# A minibinder on the strands and loops of a DUF1566 domain

The surface covered by this binder was a patchwork of strands, neighbouring loops and a short stretch of helix, with methionines and aromatic rings lying among acidic side chains. It belonged to the target, a DUF1566 domain-containing protein from Celeribacter baekdonensis. The binder was a 63-residue minibinder with three helices.

Target sequence: MTDQTSGLVWQRCAVGMEWAANESRCIGEPEGLDLNAAHDAAANAAGGWRVPTGAELETLLFDTCEGPKIDSTAFPNISSSDFGDGANFWTSTEAMPGMFYYFEFMHGYVDMHSPGFTLSALLVRDQ

Starting binder: NYFSEEERKEKAEDLLEEVKRKLPGKKFNPEKLKKRFEKMLEGLDSDEQYSQLQKAVEEYGLN

Structure prediction before any mutation:
Amino acid sequence: MTDQTSGLVWQRCAVGMEWAANESRCIGEPEGLDLNAAHDAAANAAGGWRVPTGAELETLLFDTCEGPKIDSTAFPNISSSDFGDGANFWTSTEAMPGMFYYFEFMHGYVDMHSPGFTLSALLVRDQ
Amino acid sequence: NYFSEEERKEKAEDLLEEVKRKLPGKKFNPEKLKKRFEKMLEGLDSDEQYSQLQKAVEEYGLN
């Protein structure tokens, strides 16, 4: 998914899921990743994918009336129902030593956690 | 633990107040974040490490 304003290209599905073009949605379940595993997944994905910075991922945050705080046309299902309210996605931005920012898209929260915690990852690349 | 439980709670509250100042207009869960600060403070072994955390919070928000 290309964001023409930023010139960034986003995967539409969390790592561990696959885009099903015939259904216009992601299938499968997000993989639980600590931050190093998220970086490894990006490196293994071929094509220059990376974990987004906090500033980059924040651009996807969208003040919706209900549901996840993200553009549902571009991202029809950011996470699976198996995580309940949690759609928690790593950034590569260190908030302080030992803590990295992540975003929770069901409520639009910014938060931070130690990099050994397991969250989801949504990958980005330059055009 | 270098900091007592009571000290960690006080320092976590101070860090949370700094985050509130740095993230005006952003949503966050203050109780979850404070608990994470308390746990992170369990791993510190000097006042200098705490001072470095304060600087990081002061220098970087998402703004």

All structures and binding outcomes here were computed, and none was measured in an experiment. A script chose the mutations and applied them to the best design so far, called the reference. Target residues are always identified as such, and all others belong to the binder.

## Along the binder's helices

Trial 1 made L33M in helix 2, and the predicted affinity stayed about the same. Neither the starting design nor this variant could be placed on the target with confidence, so there were no reliable contacts to compare. The start remained the reference.

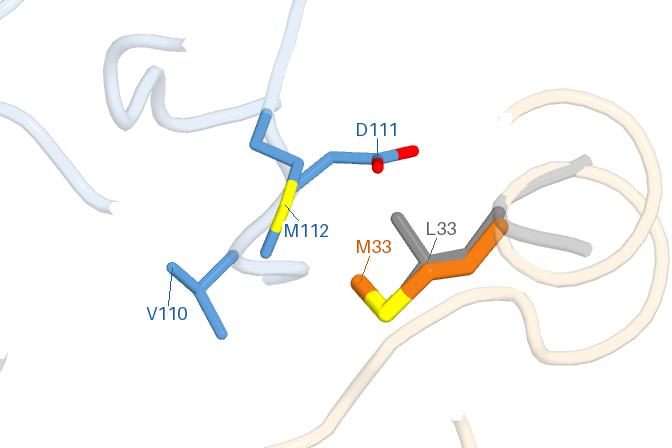
L33M beside target V110, D111 and M112, with the old side chain in gray, the new one in orange and target residues in blue. Only one of the repeated predictions is pictured each time, with dashes for its possible hydrogen bonds; the text goes by what most predictions agree on, which may be fewer bonds.

Trial 2 combined R36H/A56W/L62R, which was predicted to leave the binder less able to bind. The mutations shortened a basic side chain in helix 2, added a bulky ring to helix 3 and put a charge in the C-terminal tail. With the pose still uncertain, the loss could not be traced to any one of them, and all were dropped.

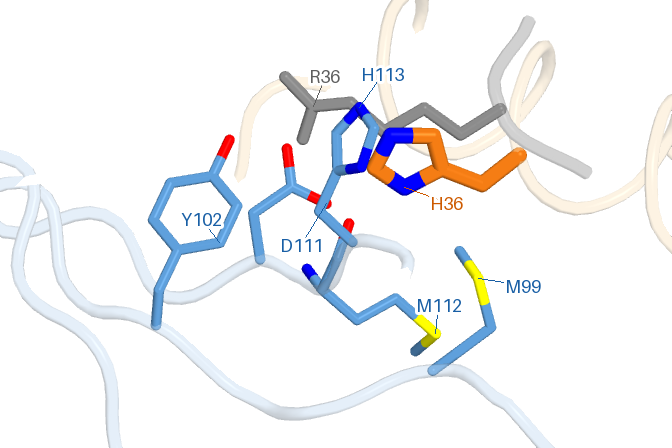
R36H with target M99, Y102, D111, M112 and H113.

In trial 3, P30D far outperformed the reference in predicted binding. The design now had a pose in which contacts could be read, yet D30 itself made no lasting contact with the target. Aspartate often suits the first turn of a helix, and it frees the backbone from proline's ring, so it may have acted through the shape of helix 2. P30D was carried forward.

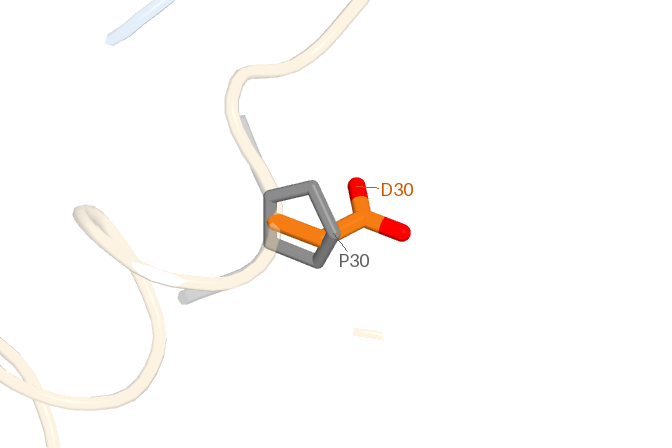
P30D, with no target residue near enough to be drawn.

With E18A in trial 4, modelled binding improved. This position in helix 1 had no consistent contact with the target before or after, so the contacts did not explain the gain. Alanine favors helices, and removing a negative charge might also have helped. E18A joined the reference.

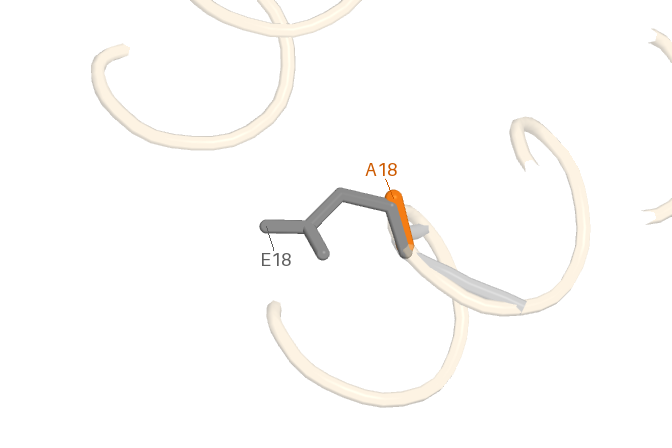
E18A, with no target residue within drawing range.

## The tail, the first loop and nearby helix positions

Trial 5, L62I, yielded what was predicted to be a looser binder. In the tail, L62 had packed against target G54, A55, Y101 and F103, while its backbone hydrogen-bonded to target G54, A55 and T93. Isoleucine kept those bonds but lost the packing on target A55. The two side chains are the same size, which suggested that this site was sensitive to shape. Leucine stayed.

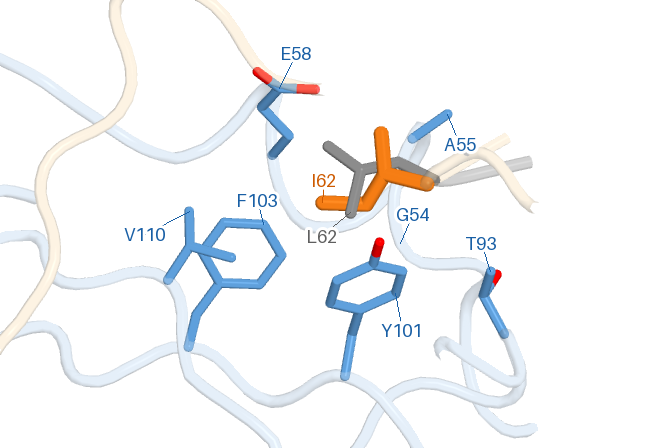
L62I among target G54, A55, E58, T93, Y101, F103 and V110.

Trial 6 paired L33M/Q52E and came out far worse than the reference in the prediction. L33 had rested on target M112, a good nonpolar match, whereas M33 lay against target D111. Position 52 in helix 3 had no stable contact as either glutamine or glutamate. The changed packing was a possible cause, but the two effects could not be separated, and neither mutation was kept.

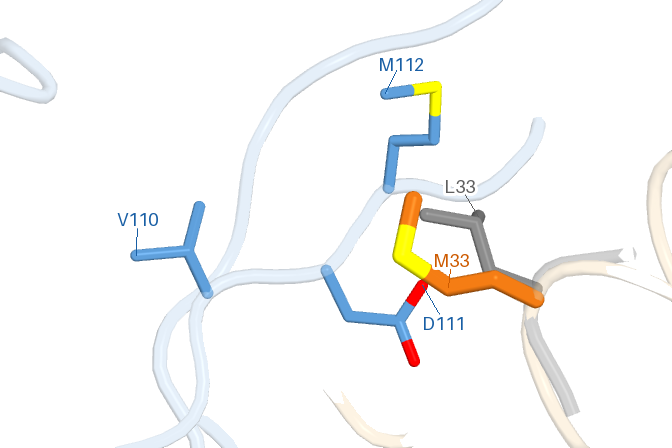
L33M near target V110, D111 and M112.

After K26F in trial 7, the predicted affinity was much lower. K26, in the loop following helix 1, had packed on target E58 and V110 and formed a salt bridge with that glutamate. Phenylalanine kept the packing and also reached target F103, but could not pair with the charge. Elsewhere, L53 left target P97, A56 left target M96, and L62 lost its backbone bond to target G54. The added aromatic contact seemed a poor trade, and lysine was retained.

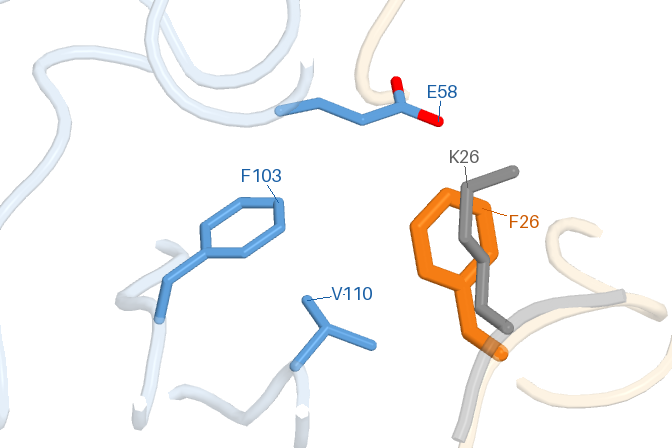
K26F with target E58, F103 and V110.

The A56N variant of trial 8 was expected to be far less able to bind. A56 in helix 3 had sat against target M96. Asparagine packed on target P97 instead, and L53 lost its own contact with that proline. A larger, polar side chain probably fitted badly against this nonpolar loop, so alanine stayed.

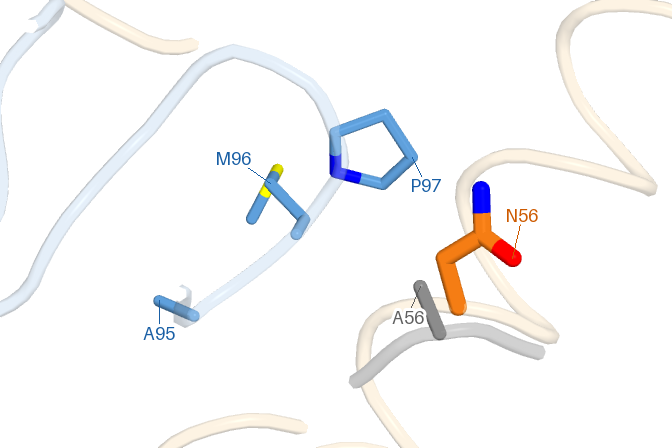
A56N beside target A95, M96 and P97.

In trial 9, N29S underperformed the reference in modelled binding. Both residues packed on target Y109 from the binder's first loop, but with serine a salt bridge between K32 and target D85 disappeared. Asparagine may have helped position the start of helix 2. The mutation was set aside.

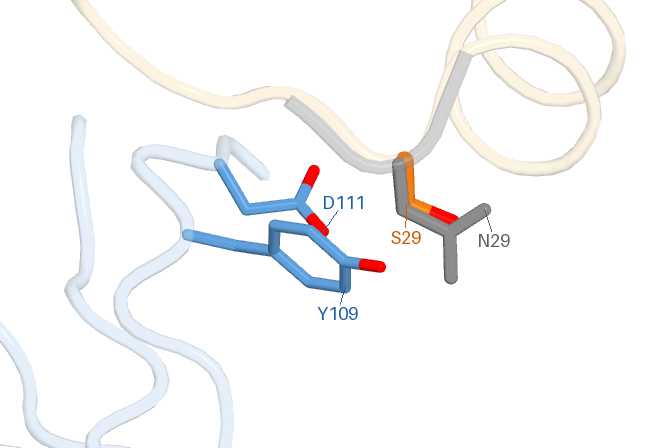
N29S with target Y109 and D111.

## Helices 2 and 3 and the loop between them

With L44K/Y60T in trial 10, predicted binding improved over the reference. Y60 in helix 3 had packed on target A95 and M96, while the smaller threonine hydrogen-bonded to the backbone of target A95 and to target Y101. Position 44, in the connecting loop, made no regular target contact in either form. The gain came even though M40 lost touch with target M96, and L53 with target P97. The new polar contacts may have helped, but neither mutation was tested alone. Both were carried forward.

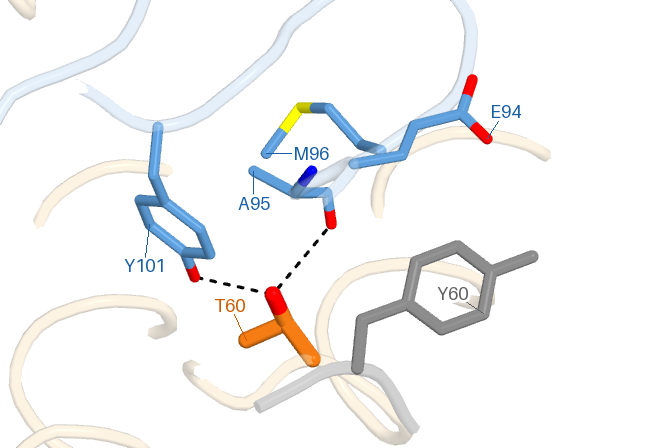
Y60T with target E94, A95, M96 and Y101.

Trial 11 applied L33M alone to this new reference and gave a much looser binder in the prediction. Methionine packed on target M112 just as leucine had, but R36, a turn along the helix, lost its hydrogen bond to target Y102. In this background the more flexible side chain may have unsettled its neighbour. The reference was unchanged.

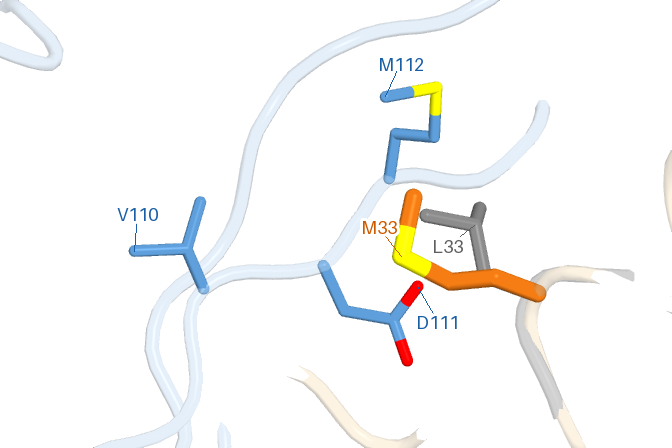
L33M against target V110, D111 and M112.

Trial 12, L33M/S46D/Q49E, came out better than the reference in computed binding. Residue 33 moved from target M112 to target D111, while positions 46 in the loop and 49 in helix 3 stayed without lasting target contacts. L15 and M40 gained packing on target M96, and R36 gained a hydrogen bond to target H113. Meanwhile V19 left target M112, and T60 lost its hydrogen bonds to the target.

Since L33M alone had hurt the same reference, one or both acidic mutations must have made the difference, presumably indirectly. The move onto target D111 had also occurred in trial 6, so it was no sign of success in itself. All three mutations were kept.

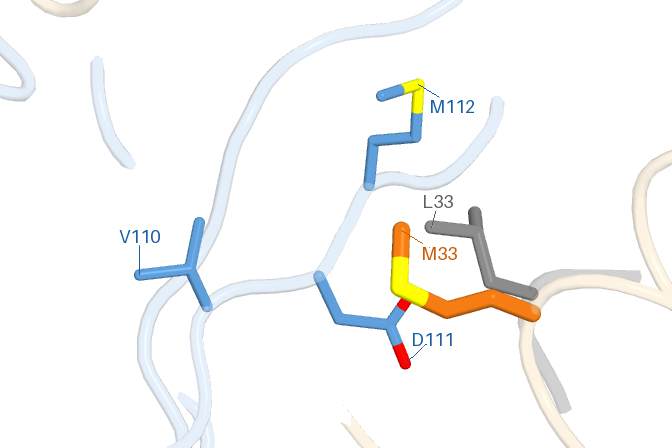
L33M alongside target V110, D111 and M112.

After T60L in trial 13, the modelled affinity fell steeply. T60 had by now only grazed target T93, E94 and A95. Leucine packed on target A95, and the backbone of G61 gained a hydrogen bond to target Y101. However, L15 came off target M96, M33 came off target D111, and R36 lost its bond to target H113. Firmer local packing appeared to cost contacts across the interface, and threonine stayed.

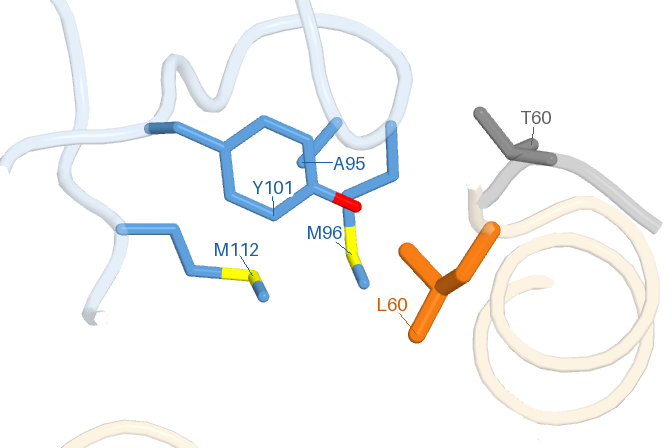
T60L with target A95, M96, Y101 and M112, the old binder laid onto the new pose.

## The first loop and tail on the target's strands

Trial 14 introduced K26E/N29D/V57A, predicted to leave the binder much less able to bind. E26 kept its packing but placed a negative charge beside target E58, where the salt bridge had been. D29 gave up target Y109 and only brushed target V110. In helix 3, V57 had packed on target M96 and made a backbone bond with target A95, whereas alanine hardly reached the methionine.

The pose shifted, bringing V19 against target M96, Y101 and M112 while L15, M33 and R36 lost packing. Charge repulsion was a plausible contributor, though it was not isolated. The set was dropped.

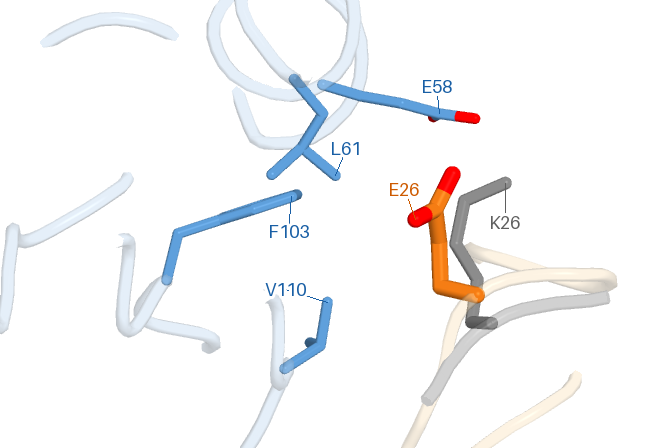
K26E with target E58, L61, F103 and V110.

In trial 15, L23A/F28L/L62M fell far behind the reference in predicted binding. L23 in the first loop had packed on target Y101, F28 on target V110, and L62 on the patch between the target's helix and strands. The variant could no longer be confidently placed at all. Altering these neighbouring nonpolar contacts together probably removed too much support, and none of the changes was kept.

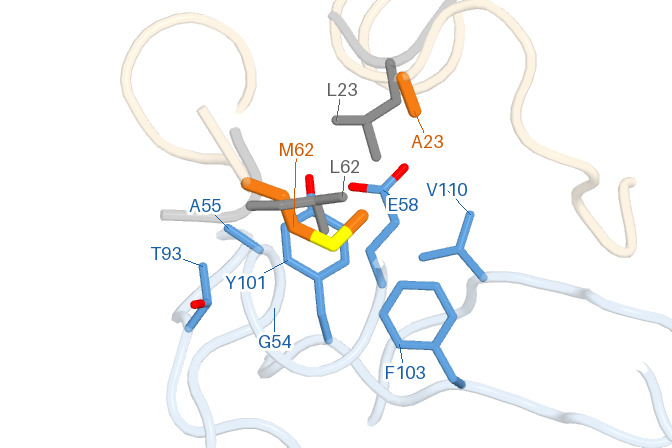
L62M and L23A with target G54, A55, E58, T93, Y101, F103 and V110.

With L23Q/N29D in trial 16, computed binding deteriorated sharply. Q23 still packed on target Y101 and added a hydrogen bond to it, and D29 still lay on target Y109. V19 and M33 gained packing on target M112, as did F37 on target M99. These contacts did not explain the loss, although burying a polar amide or adding a charge near target D111 could have been costly. Both mutations were discarded.

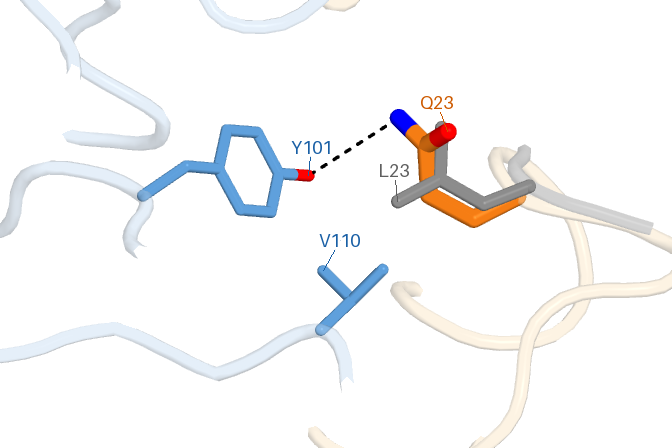
L23Q beside target Y101 and V110.

Trial 17, L62P, yielded a far looser binder according to the prediction. Of leucine's broad set of contacts, proline kept only the packing on target Y101 and the backbone bond with target A55. It is shorter and has no backbone NH, which probably accounted for much of the damage. L15, L53 and V57 also lost contacts with the target's A95 to P97 loop. New contacts from V19, K27 and A56 did not compensate, and leucine stayed.

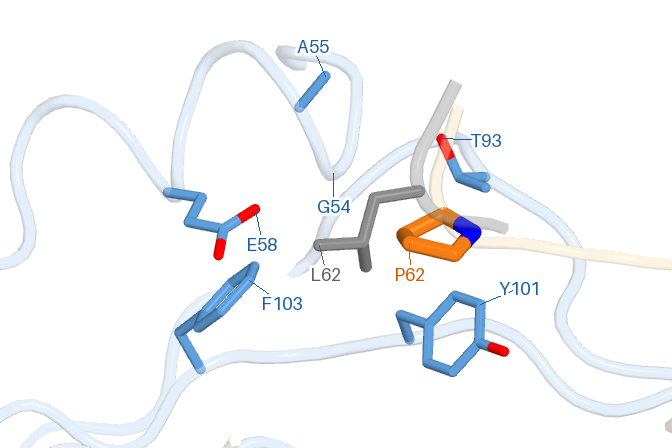
L62P among target G54, A55, E58, T93, Y101 and F103.

Trial 18, L23M/F28V/L62Q, was predicted to be far worse than the reference. Q62 had no lasting hold on the target, and V28 only skimmed target Y109 and V110. The pose moved, with M23 spreading over target Y101, V110, D111 and M112, and V19 and K22 also gaining contacts. L15 and F37 left target M96, and R36 left target M99. Losing the tail's anchor may have let the binder slide, but the blame could not be divided. The set was not kept.

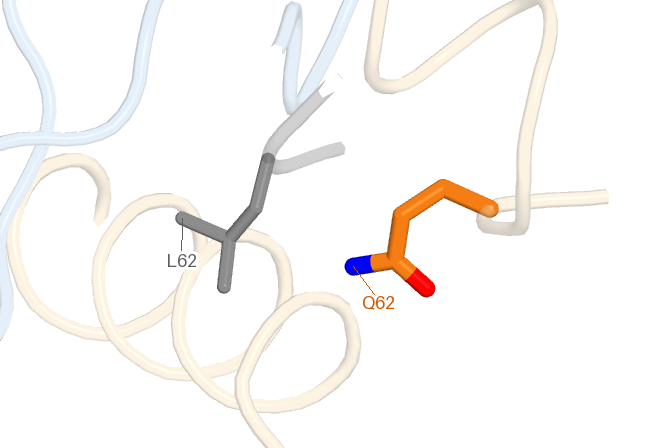
L62Q, the old binder laid onto the new pose, with no target residue close enough to draw.

## The whole interface

The best design was the one from trial 12, carrying E18A/P30D/L33M/L44K/S46D/Q49E/Y60T. Its predicted binding was far better than that of the start, and its interface was modelled with confidence.

Final binder: NYFSEEERKEKAEDLLEAVKRKLPGKKFNDEKMKKRFEKMLEGKDDDEEYSQLQKAVEETGLN

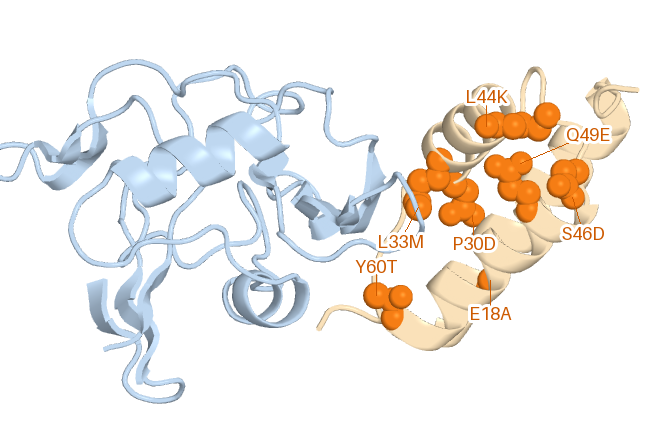
The final complex, with the target in pale blue, the binder in pale orange and side chains that differ from the start as orange spheres.

The predictions favored a nonpolar cradle for target M96, formed by L15, F37, M40, L53, A56 and V57, with a small side chain at 56. They favored leucine at 62, which covered target G54, A55, E58, Y101 and F103 while its backbone made hydrogen bonds. Along the target's strands, they favored a positive charge at 26 facing target E58 and asparagine at 29 on target Y109. L23 on target Y101, F28 on target V110 and K27's backbone bond to target V110 completed that edge. R36 formed a polar hub, pairing with target D111 and hydrogen-bonding to target Y102, M112 and H113. The preferences at 23, 28, 36 and 57 were less certain, since these were only ever changed alongside other positions.

The predictions disfavored removing the charge at 26, replacing leucine at 62 even with its isomer, putting asparagine at 56, and exchanging threonine for leucine at 60. Methionine at 33 was favored only in company with S46D/Q49E. Extra local contacts were a poor guide, and the changes that improved predicted binding on their own, P30D and E18A, sat away from direct contact with the target.